# Designing a minibinder against a Paenibacillus YraN family protein

A tyrosine, the only one in the site, sat at the end of a target helix, beside a leucine and a short turn leading into a strand. The target was a YraN family protein from Paenibacillus, possibly a single domain of it, and the binder was a 63-residue miniprotein with two helices.

Target sequence: MTKSRKAAGTEGERLAQEHLALYGYEILDVNWRCKAGELDIVAKKDGTLIFVEVRARTASSMHAFGAPQESVDYRKRMKLRRLAEIYLLQTGRSGVPVRFDVIAVTLASIGGASDIRHIQNAL

Starting binder: NIRAFERFFRKKARKFLKVYRKLKKKLKRSGGSKKDRRQLSNQKKKLRRLQKKFRKELKEEAQ

Folding the sequences together gives this model.
Amino acid sequence: MTKSRKAAGTEGERLAQEHLALYGYEILDVNWRCKAGELDIVAKKDGTLIFVEVRARTASSMHAFGAPQESVDYRKRMKLRRLAEIYLLQTGRSGVPVRFDVIAVTLASIGGASDIRHIQNAL
Amino acid sequence: NIRAFERFFRKKARKFLKVYRKLKKKLKRSGGSKKDRRQLSNQKKKLRRLQKKFRKELKEEAQ
Repeated sequence: MTKSRKAAGTEGERLAQEHLALYGYEILDVNWRCKAGELDIVAKKDGTLIFVEVRARTASSMHAFGAPQESVDYRKRMKLRRLAEIYLLQTGRSGVPVRFDVIAVTLASIGGASDIRHIQNAL
Repeated sequence: NIRAFERFFRKKARKFLKVYRKLKKKLKRSGGSKKDRRQLSNQKKKLRRLQKKFRKELKEEAQ
């Protein structure tokens, strides 16, 4: 992973957490890991667990490739669903309703976000 | 496009999350003192107050 992509990813995740907090989500875990992989953000709202995938790009990267990716491919979706199952089992939350969201962040060159899009039920 | 009032509220949320993460880490490590649990409760109240103000601003902007 290049240095600028790693920095953009970290800032994007921070901005996504701020967004979730403002919009009434309780953040339960960030960068949760198990042997099968990792989950970016696990949040809760209205009795539902929400697994949030963060997509971040800089504004200059946007001009080269257009808008940030707001959907998740099939392989990634299946992996996220398996990780969510493991999370539910390990935290004793089996049977809790779940949802998968994407937060797409466009980073401003001077810091912060120029755009944040929260796509609910993105998987 | 991020509105100016949203940037204000995001800065406040950032400060909350810094304190919140420190408190959660401390509670996990030590089992949590009564003082630490009170601090966490106070931070959650601050966040709820902030969320109410933010929602009001969003509603005013949407009309």

Every structure and binding effect described here was predicted by computer, and none was measured. Each step made several substitutions in the binder and was compared with the parent, the best design up to that point.

## Step 1

Serine in place of Asn1, valine in place of Ile2, methionine in place of Phe9 and leucine in place of Glu61 were predicted to be tolerated. Near the binder's N-terminus, Val2 gave up the isoleucine's contact with target Ser114, Asp115 and Ile116, suggesting that this contact was dispensable. Met9 still covered target Leu22. The parent was retained.

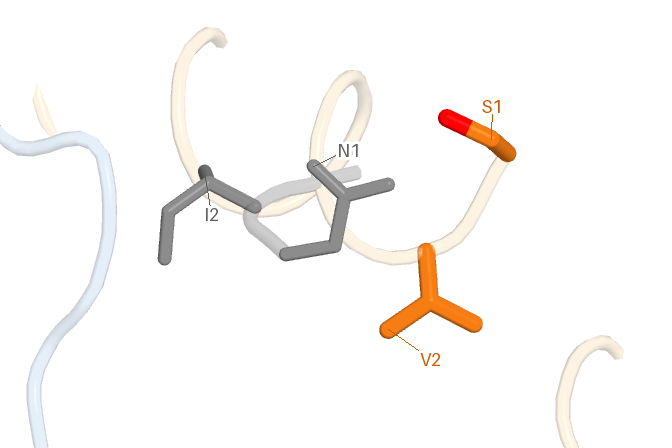
Valine in place of Ile2 and serine in place of Asn1, with the old binder laid onto the new pose; old side chains are gray, new ones orange and target residues blue, though none is close enough to appear here. The close-ups each come from a single predicted structure, whose polar contacts are dashed; the description keeps to bonds found in a majority of the models.

## Step 2

Aspartate in place of Glu6, valine in place of Ala13 and arginine in place of Gln51 came out behind in the prediction. On helix 2, Arg51 kept a hydrogen bond to the backbone of target Ala21 and added one to target Tyr25. However, Val13 on helix 1 traded target Leu22 for Ala21, which binder Leu47 no longer touched. Bulkier residues may have disturbed the fit.

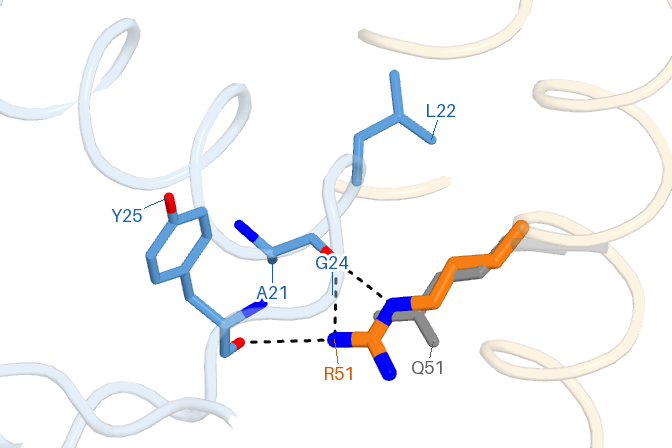
Arginine in place of Gln51, with target Ala21, Leu22, Gly24 and Tyr25.

## Step 3

Phenylalanine in place of Glu6, tyrosine in place of Arg10 and serine in place of Leu17 brought a large predicted loss. No reliable binding arrangement emerged. In the parent, Arg10 and Leu17 on helix 1 had covered target Leu22, Gln17, Glu18 and Ala21, and a small polar serine may have replaced that cover poorly.

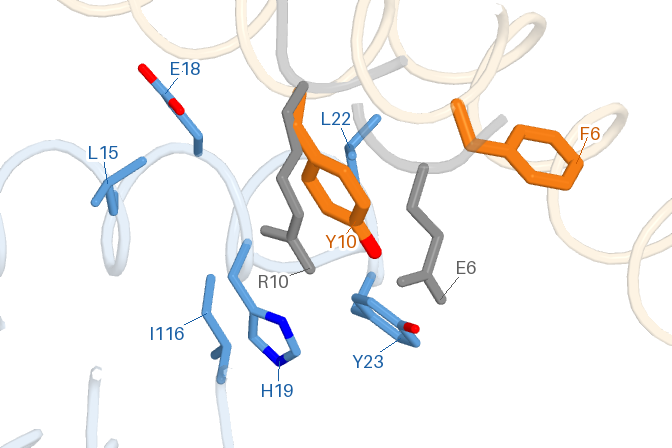
Tyrosine in place of Arg10 and phenylalanine in place of Glu6, laid onto the earlier pose beside target His19, Leu22 and Tyr23.

## Step 4

Leucine in place of Ile2, threonine in place of Arg10, aspartate in place of Ala13 and asparagine in place of Phe54 were predicted to be very damaging. The complex could not be modelled with confidence. Arg10, Ala13 and Phe54 had all touched target Leu22, so short polar groups plausibly suited that hydrophobic spot badly.

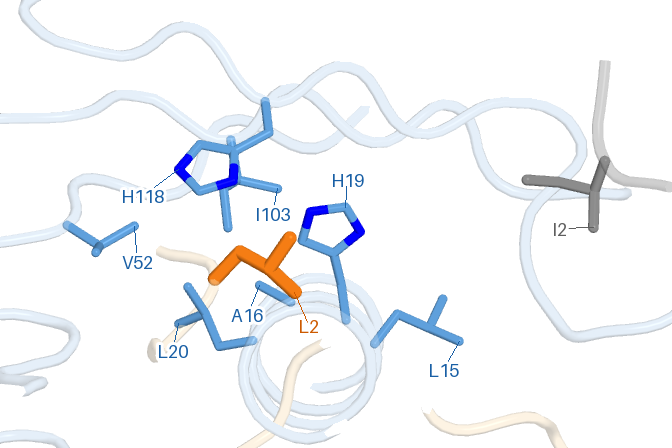
Leucine in place of Ile2, laid onto the earlier pose near target Leu15, His19 and His118.

## Step 5

Tyrosine in place of Arg14, asparagine in place of Lys24 and glycine in place of Phe54 came out far behind in the prediction. The binder's placement became uncertain. The substitutions removed the charge that paired with target Glu18, the lysine that bonded to target Leu28's backbone, and the ring against target Leu22 and Tyr23. Glycine may also have weakened helix 2.

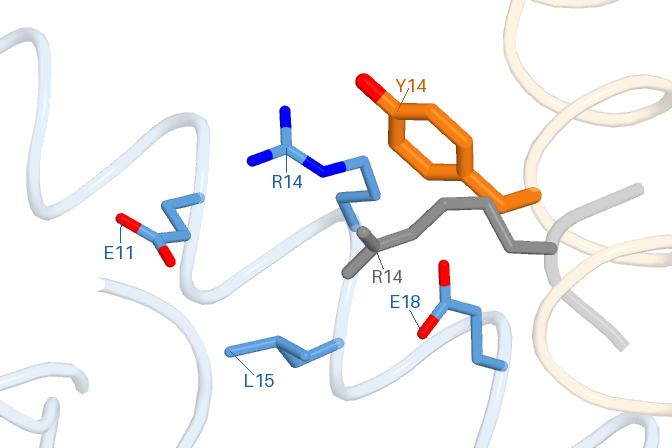
Tyrosine in place of Arg14, with target Glu11, Arg14, Leu15 and Glu18.

## Step 6

Valine in place of Leu17, leucine in place of Lys24 and alanine in place of Lys34 were predicted to be advantageous. Val17 kept target Gln17 and Glu18 but released Ala21. Leu24 lost the lysine's backbone hydrogen bond and only grazed target Ile27 and Leu28, while position 34 stayed clear of the target.

Elsewhere, binder Tyr20 settled against target Ile27, and binder Glu6 hydrogen-bonded to target Tyr23. Helix 1 may have seated better along the target's strand, although no substitution could be credited alone. This design became the parent.

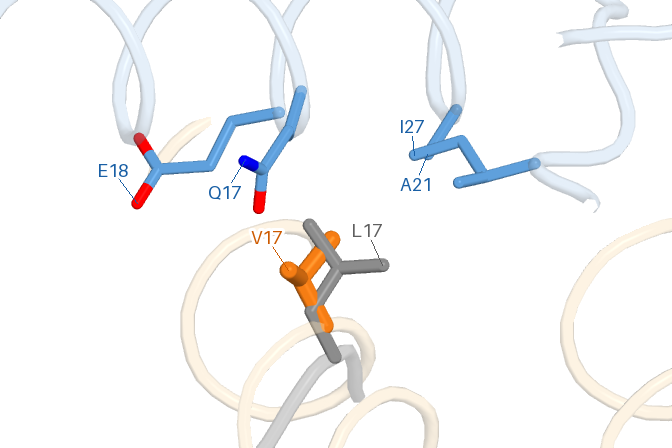
Valine in place of Leu17, with target Gln17, Glu18, Ala21 and Ile27.

## Step 7

Valine in place of Ile2, asparagine in place of both Arg14 and Gln51, and tyrosine in place of Phe54 were predicted to be very harmful. No dependable pose was found. Arg14 had rested on target Glu18 and Gln51 had bonded to target Ala21's backbone, and the shorter asparagines may have failed to reach them.

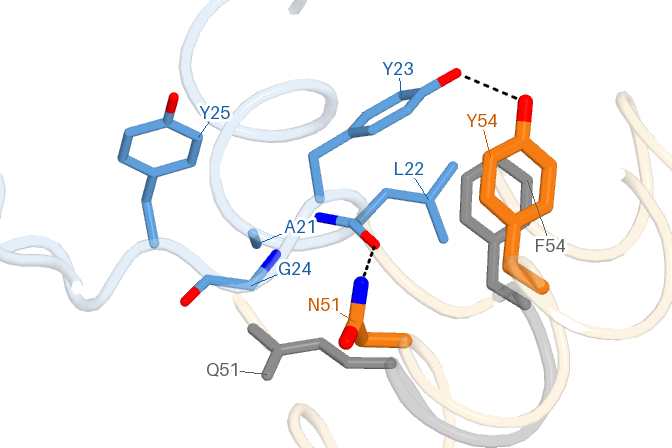
Asparagine in place of Gln51 and tyrosine in place of Phe54, with target Ala21 through Tyr25.

## Step 8

Leucine in place of Phe5, methionine in place of both Phe9 and Arg55, and histidine in place of Gln51 gave a predicted gain. Where glutamine had bonded to target Ala21's backbone, His51 bonded to the backbone of target Leu22 and Gly24 and also lay against Tyr23. A compact polar ring plausibly suited this helix end, where backbone groups lack their usual partners.

Met9 kept target Leu22, and positions 5 and 55 made no lasting contact. Binder Arg3 gained a salt bridge to target Asp115, while binder Arg10 exchanged a hydrogen bond to target His19 for contact with Glu18. All four substitutions were carried forward.

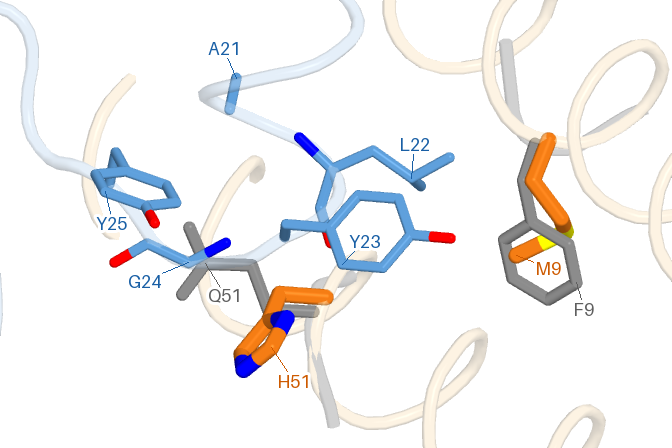
Histidine in place of Gln51 and methionine in place of Phe9, with target Ala21 through Tyr25.

## Step 9

Lysine in place of Arg14, histidine in place of Lys28, valine in place of His51 and leucine in place of Phe54 produced a large predicted loss. The model gave no trustworthy interface. Valine could not supply His51's side-chain hydrogen bonds, and a mostly neutral histidine would poorly reproduce Lys28's salt bridge to target Asp29.

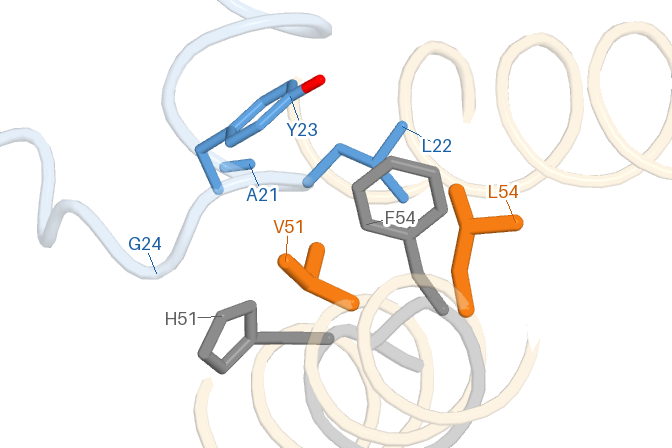
Valine in place of His51 and leucine in place of Phe54, laid onto the earlier pose beside target Ala21 through Gly24.

## Step 10

Valine in place of Arg21, arginine in place of Lys56, alanine in place of Glu61 and leucine in place of Ala62 came out ahead in the prediction. Val21 on helix 1 dropped the arginine's hydrogen bond to target Gln17 but kept target Val30, which binder Lys25 now touched too.

A small hydrophobic side chain may have matched that valine better. The other substitutions lay on helix 2 without steady target contact, though an indirect contribution remained possible. This became the new parent.

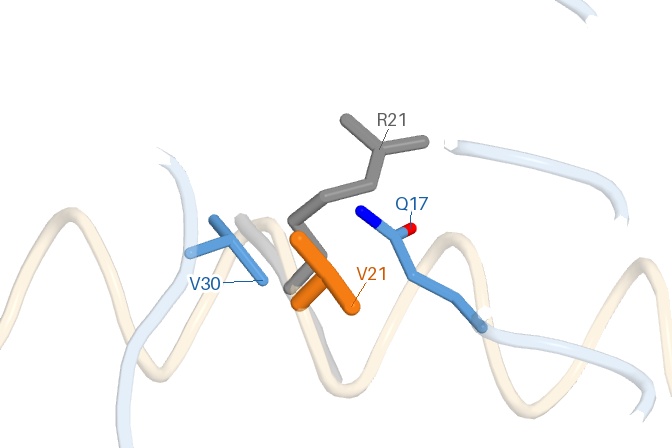
Valine in place of Arg21, with target Gln17 and Val30.

## Step 11

Tyrosine in place of Arg14, phenylalanine in place of Leu47 and leucine in place of Phe54 were predicted to be severely damaging. Tyr14 touched target Glu18 without the salt bridge, Phe47 kept target Ala21, and Leu54 lost target Leu22 and Tyr23. Binder Arg3, Glu6 and Arg10 also lost contacts, suggesting a wider loosening along helix 1.

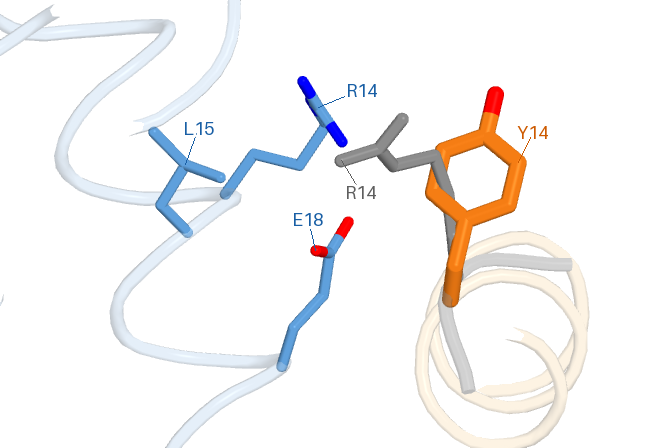
Tyrosine in place of Arg14, with target Arg14, Leu15 and Glu18.

## Step 12

Glutamate in place of Lys53, threonine in place of Phe54 and leucine in place of Ala61 were predicted to be harmless. Thr54 only brushed target Leu22, but binder Arg10 reached that leucine, and binder Met55 and Leu58 covered target Tyr23. Other side chains apparently could stand in for the phenylalanine ring. The parent stayed unchanged.

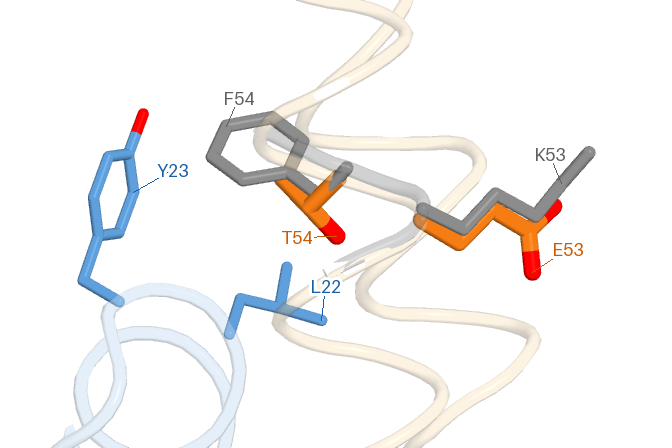
Threonine in place of Phe54 and glutamate in place of Lys53, with target Leu22 and Tyr23.

## Step 13

Methionine in place of both Arg10 and Lys28, glutamate in place of Leu24 and phenylalanine in place of His51 fell far behind in the prediction. No pose could be trusted. The side chains that paired with target Asp29 and bonded to the helix-end backbone were gone, and an acid replaced the leucine against target Ile27 and Leu28. Any of these could have contributed.

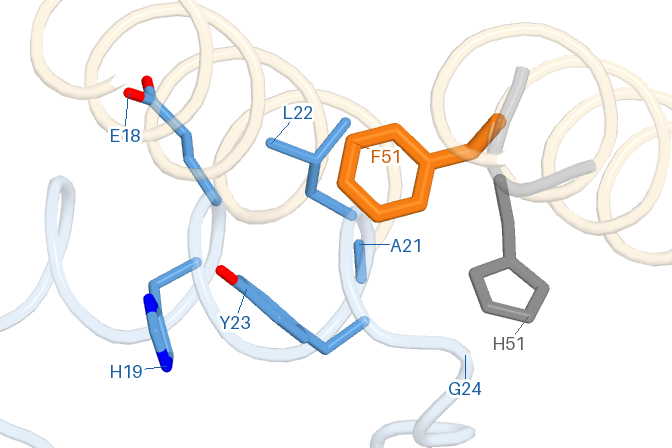
Phenylalanine in place of His51, laid onto the earlier pose beside target Ala21 through Gly24.

## Step 14

Lysine in place of Val19, glutamine in place of Val21, phenylalanine in place of Leu40 and asparagine in place of Gln43 led to a large predicted loss. Only position 21 contacted the target, and glutamine merely skimmed the Val30 that valine had covered. Binder Leu24 also lost target Ile27. Weaker hydrophobic contact along the strand was one possible cause.

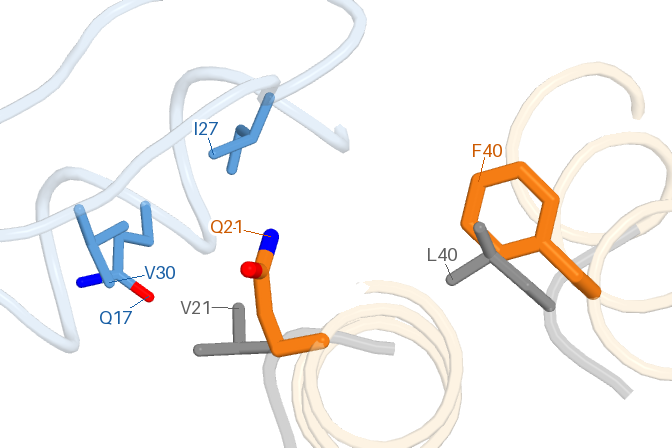
Glutamine in place of Val21 and phenylalanine in place of Leu40, with target Gln17, Ile27 and Val30.

## Step 15

Histidine in place of Arg10, proline in place of Val17, valine in place of Leu24 and glutamine in place of Lys28 were predicted to be highly harmful. The binding geometry was left unresolved. Proline probably distorted helix 1 where it faced target Gln17 and Glu18, and Gln28 lacked the charge to pair with target Asp29.

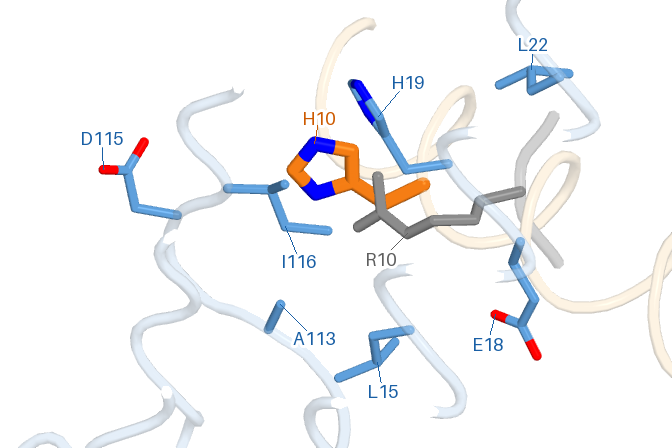
Histidine in place of Arg10, laid onto the earlier pose near target Glu18, His19, Leu22 and Ile116.

## Step 16

Histidine in place of Arg3, arginine in place of Met9 and lysine in place of Arg14 left the prediction about level. Arg9 still touched target Leu22, presumably through its long aliphatic stem, and Lys14 still lay against target Glu18. The salt bridges from positions 3 and 14 both disappeared, so neither seemed essential. The parent was kept.

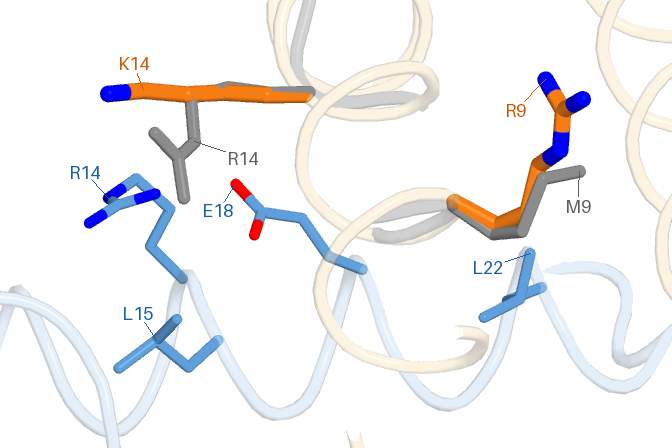
Lysine in place of Arg14 and arginine in place of Met9, with target Arg14, Leu15, Glu18 and Leu22.

## Step 17

Alanine in place of Arg7, isoleucine in place of Leu24, valine in place of Leu47 and phenylalanine in place of His51 were predicted to be damaging. Phe51 lost the histidine's backbone hydrogen bonds and made only slight contact, Val47 fell short of target Ala21, and Ile24 kept target Ile27 but not Leu28. A ring without polar atoms seemed a poor match for the helix end.

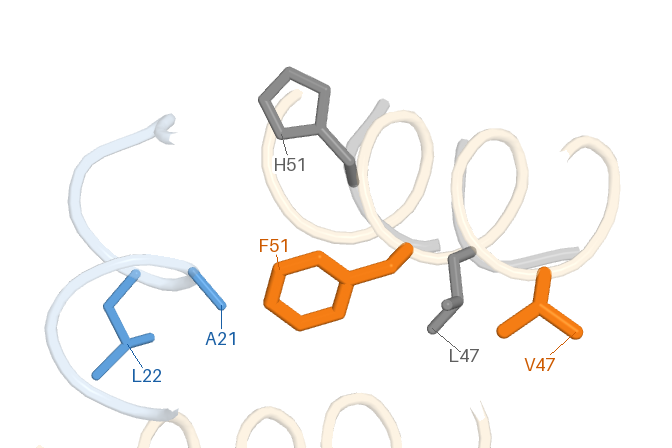
Phenylalanine in place of His51 and valine in place of Leu47, with target Ala21 and Leu22 and the old binder laid onto the new pose.

## Step 18

Alanine in place of Tyr20, arginine in place of Lys28 and tyrosine in place of Lys44 came out far behind in the prediction. Ala20 lost the tyrosine's packing and backbone hydrogen bond with target Ile27. Tyr44 on helix 2 bonded to that backbone instead, but gave up the salt bridge to target Glu26. Although Arg28 kept target Asp29, the binder shifted, suggesting that Tyr20 or Lys44 had helped position it.

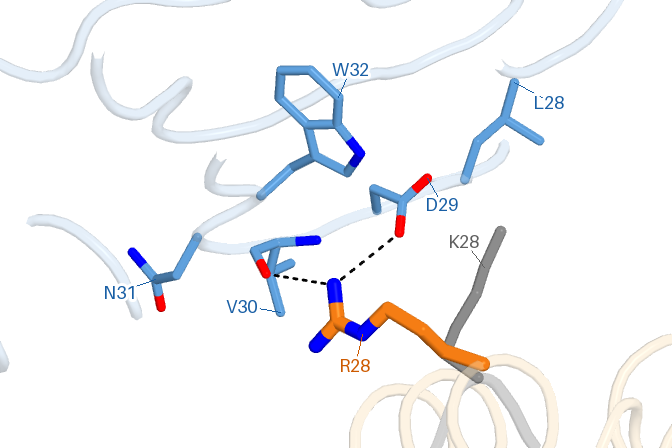
Arginine in place of Lys28, with target Leu28 through Trp32.

## Step 19

Threonine in place of Arg10, glutamate in place of both Arg14 and Lys25, and alanine in place of Val17 gave a predicted loss. Thr10 no longer reached target Ile116, Ala17 lost target Gln17, and Glu25 kept target Val30. Glu14 set a negative charge beside target Glu18, so repulsion may have compounded the thinner packing.

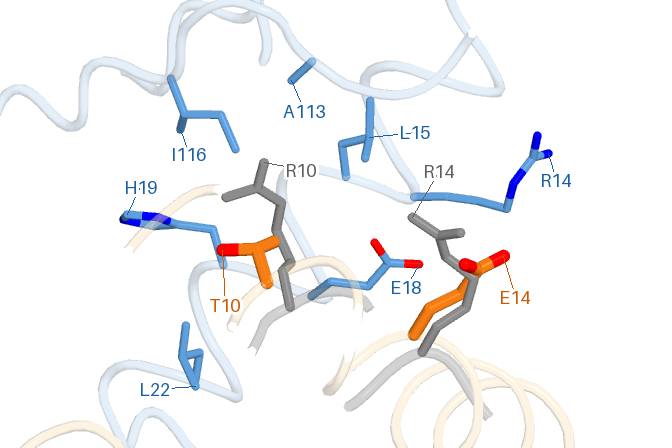
Threonine in place of Arg10 and glutamate in place of Arg14, with target Arg14, Glu18, Leu22 and Ile116.

## What the predictions favored

The best design was that of step 10, which also carried the substitutions of steps 6 and 8. It came out far ahead of the start in the prediction, with a confidently modelled interface.

Final binder: NIRALERFMRKKARKFVKVYVKLLKKLKRSGGSAKDRRQLSNQKKKLRRLHKKFMRELKEALQ

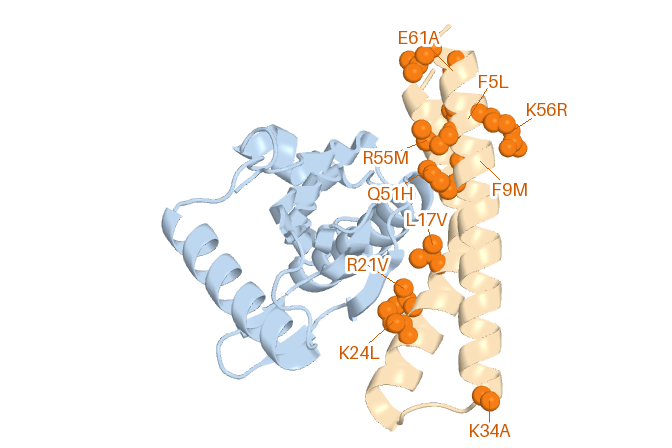
The final complex, with the target pale blue, the binder pale orange and side chains that differ from the start as orange spheres.

Because substitutions came in groups, these preferences remained inferences. At the target's helix end, the predictions favored a hydrogen-bonding side chain at binder position 51, with histidine in the best design. They also favored nonpolar cover for target Ala21, Leu22 and Tyr23 from binder positions 9, 47 and 54, although Phe54 was replaceable when neighbors compensated.

Along the target's strand, the favored binder residues were Tyr20 and Leu24 against Ile27, Val21 against Val30, and Lys28 and Lys44 opposite the acidic Asp29 and Glu26. Beside target Glu18, the predictions favored Arg10, a long basic residue at 14 and a compact hydrophobic one at 17.

They argued against several short polar side chains around target Leu22, a purely nonpolar residue at binder position 51, an acid facing target Glu18, removal of the Tyr20 ring, and proline or glycine within the contacting helices.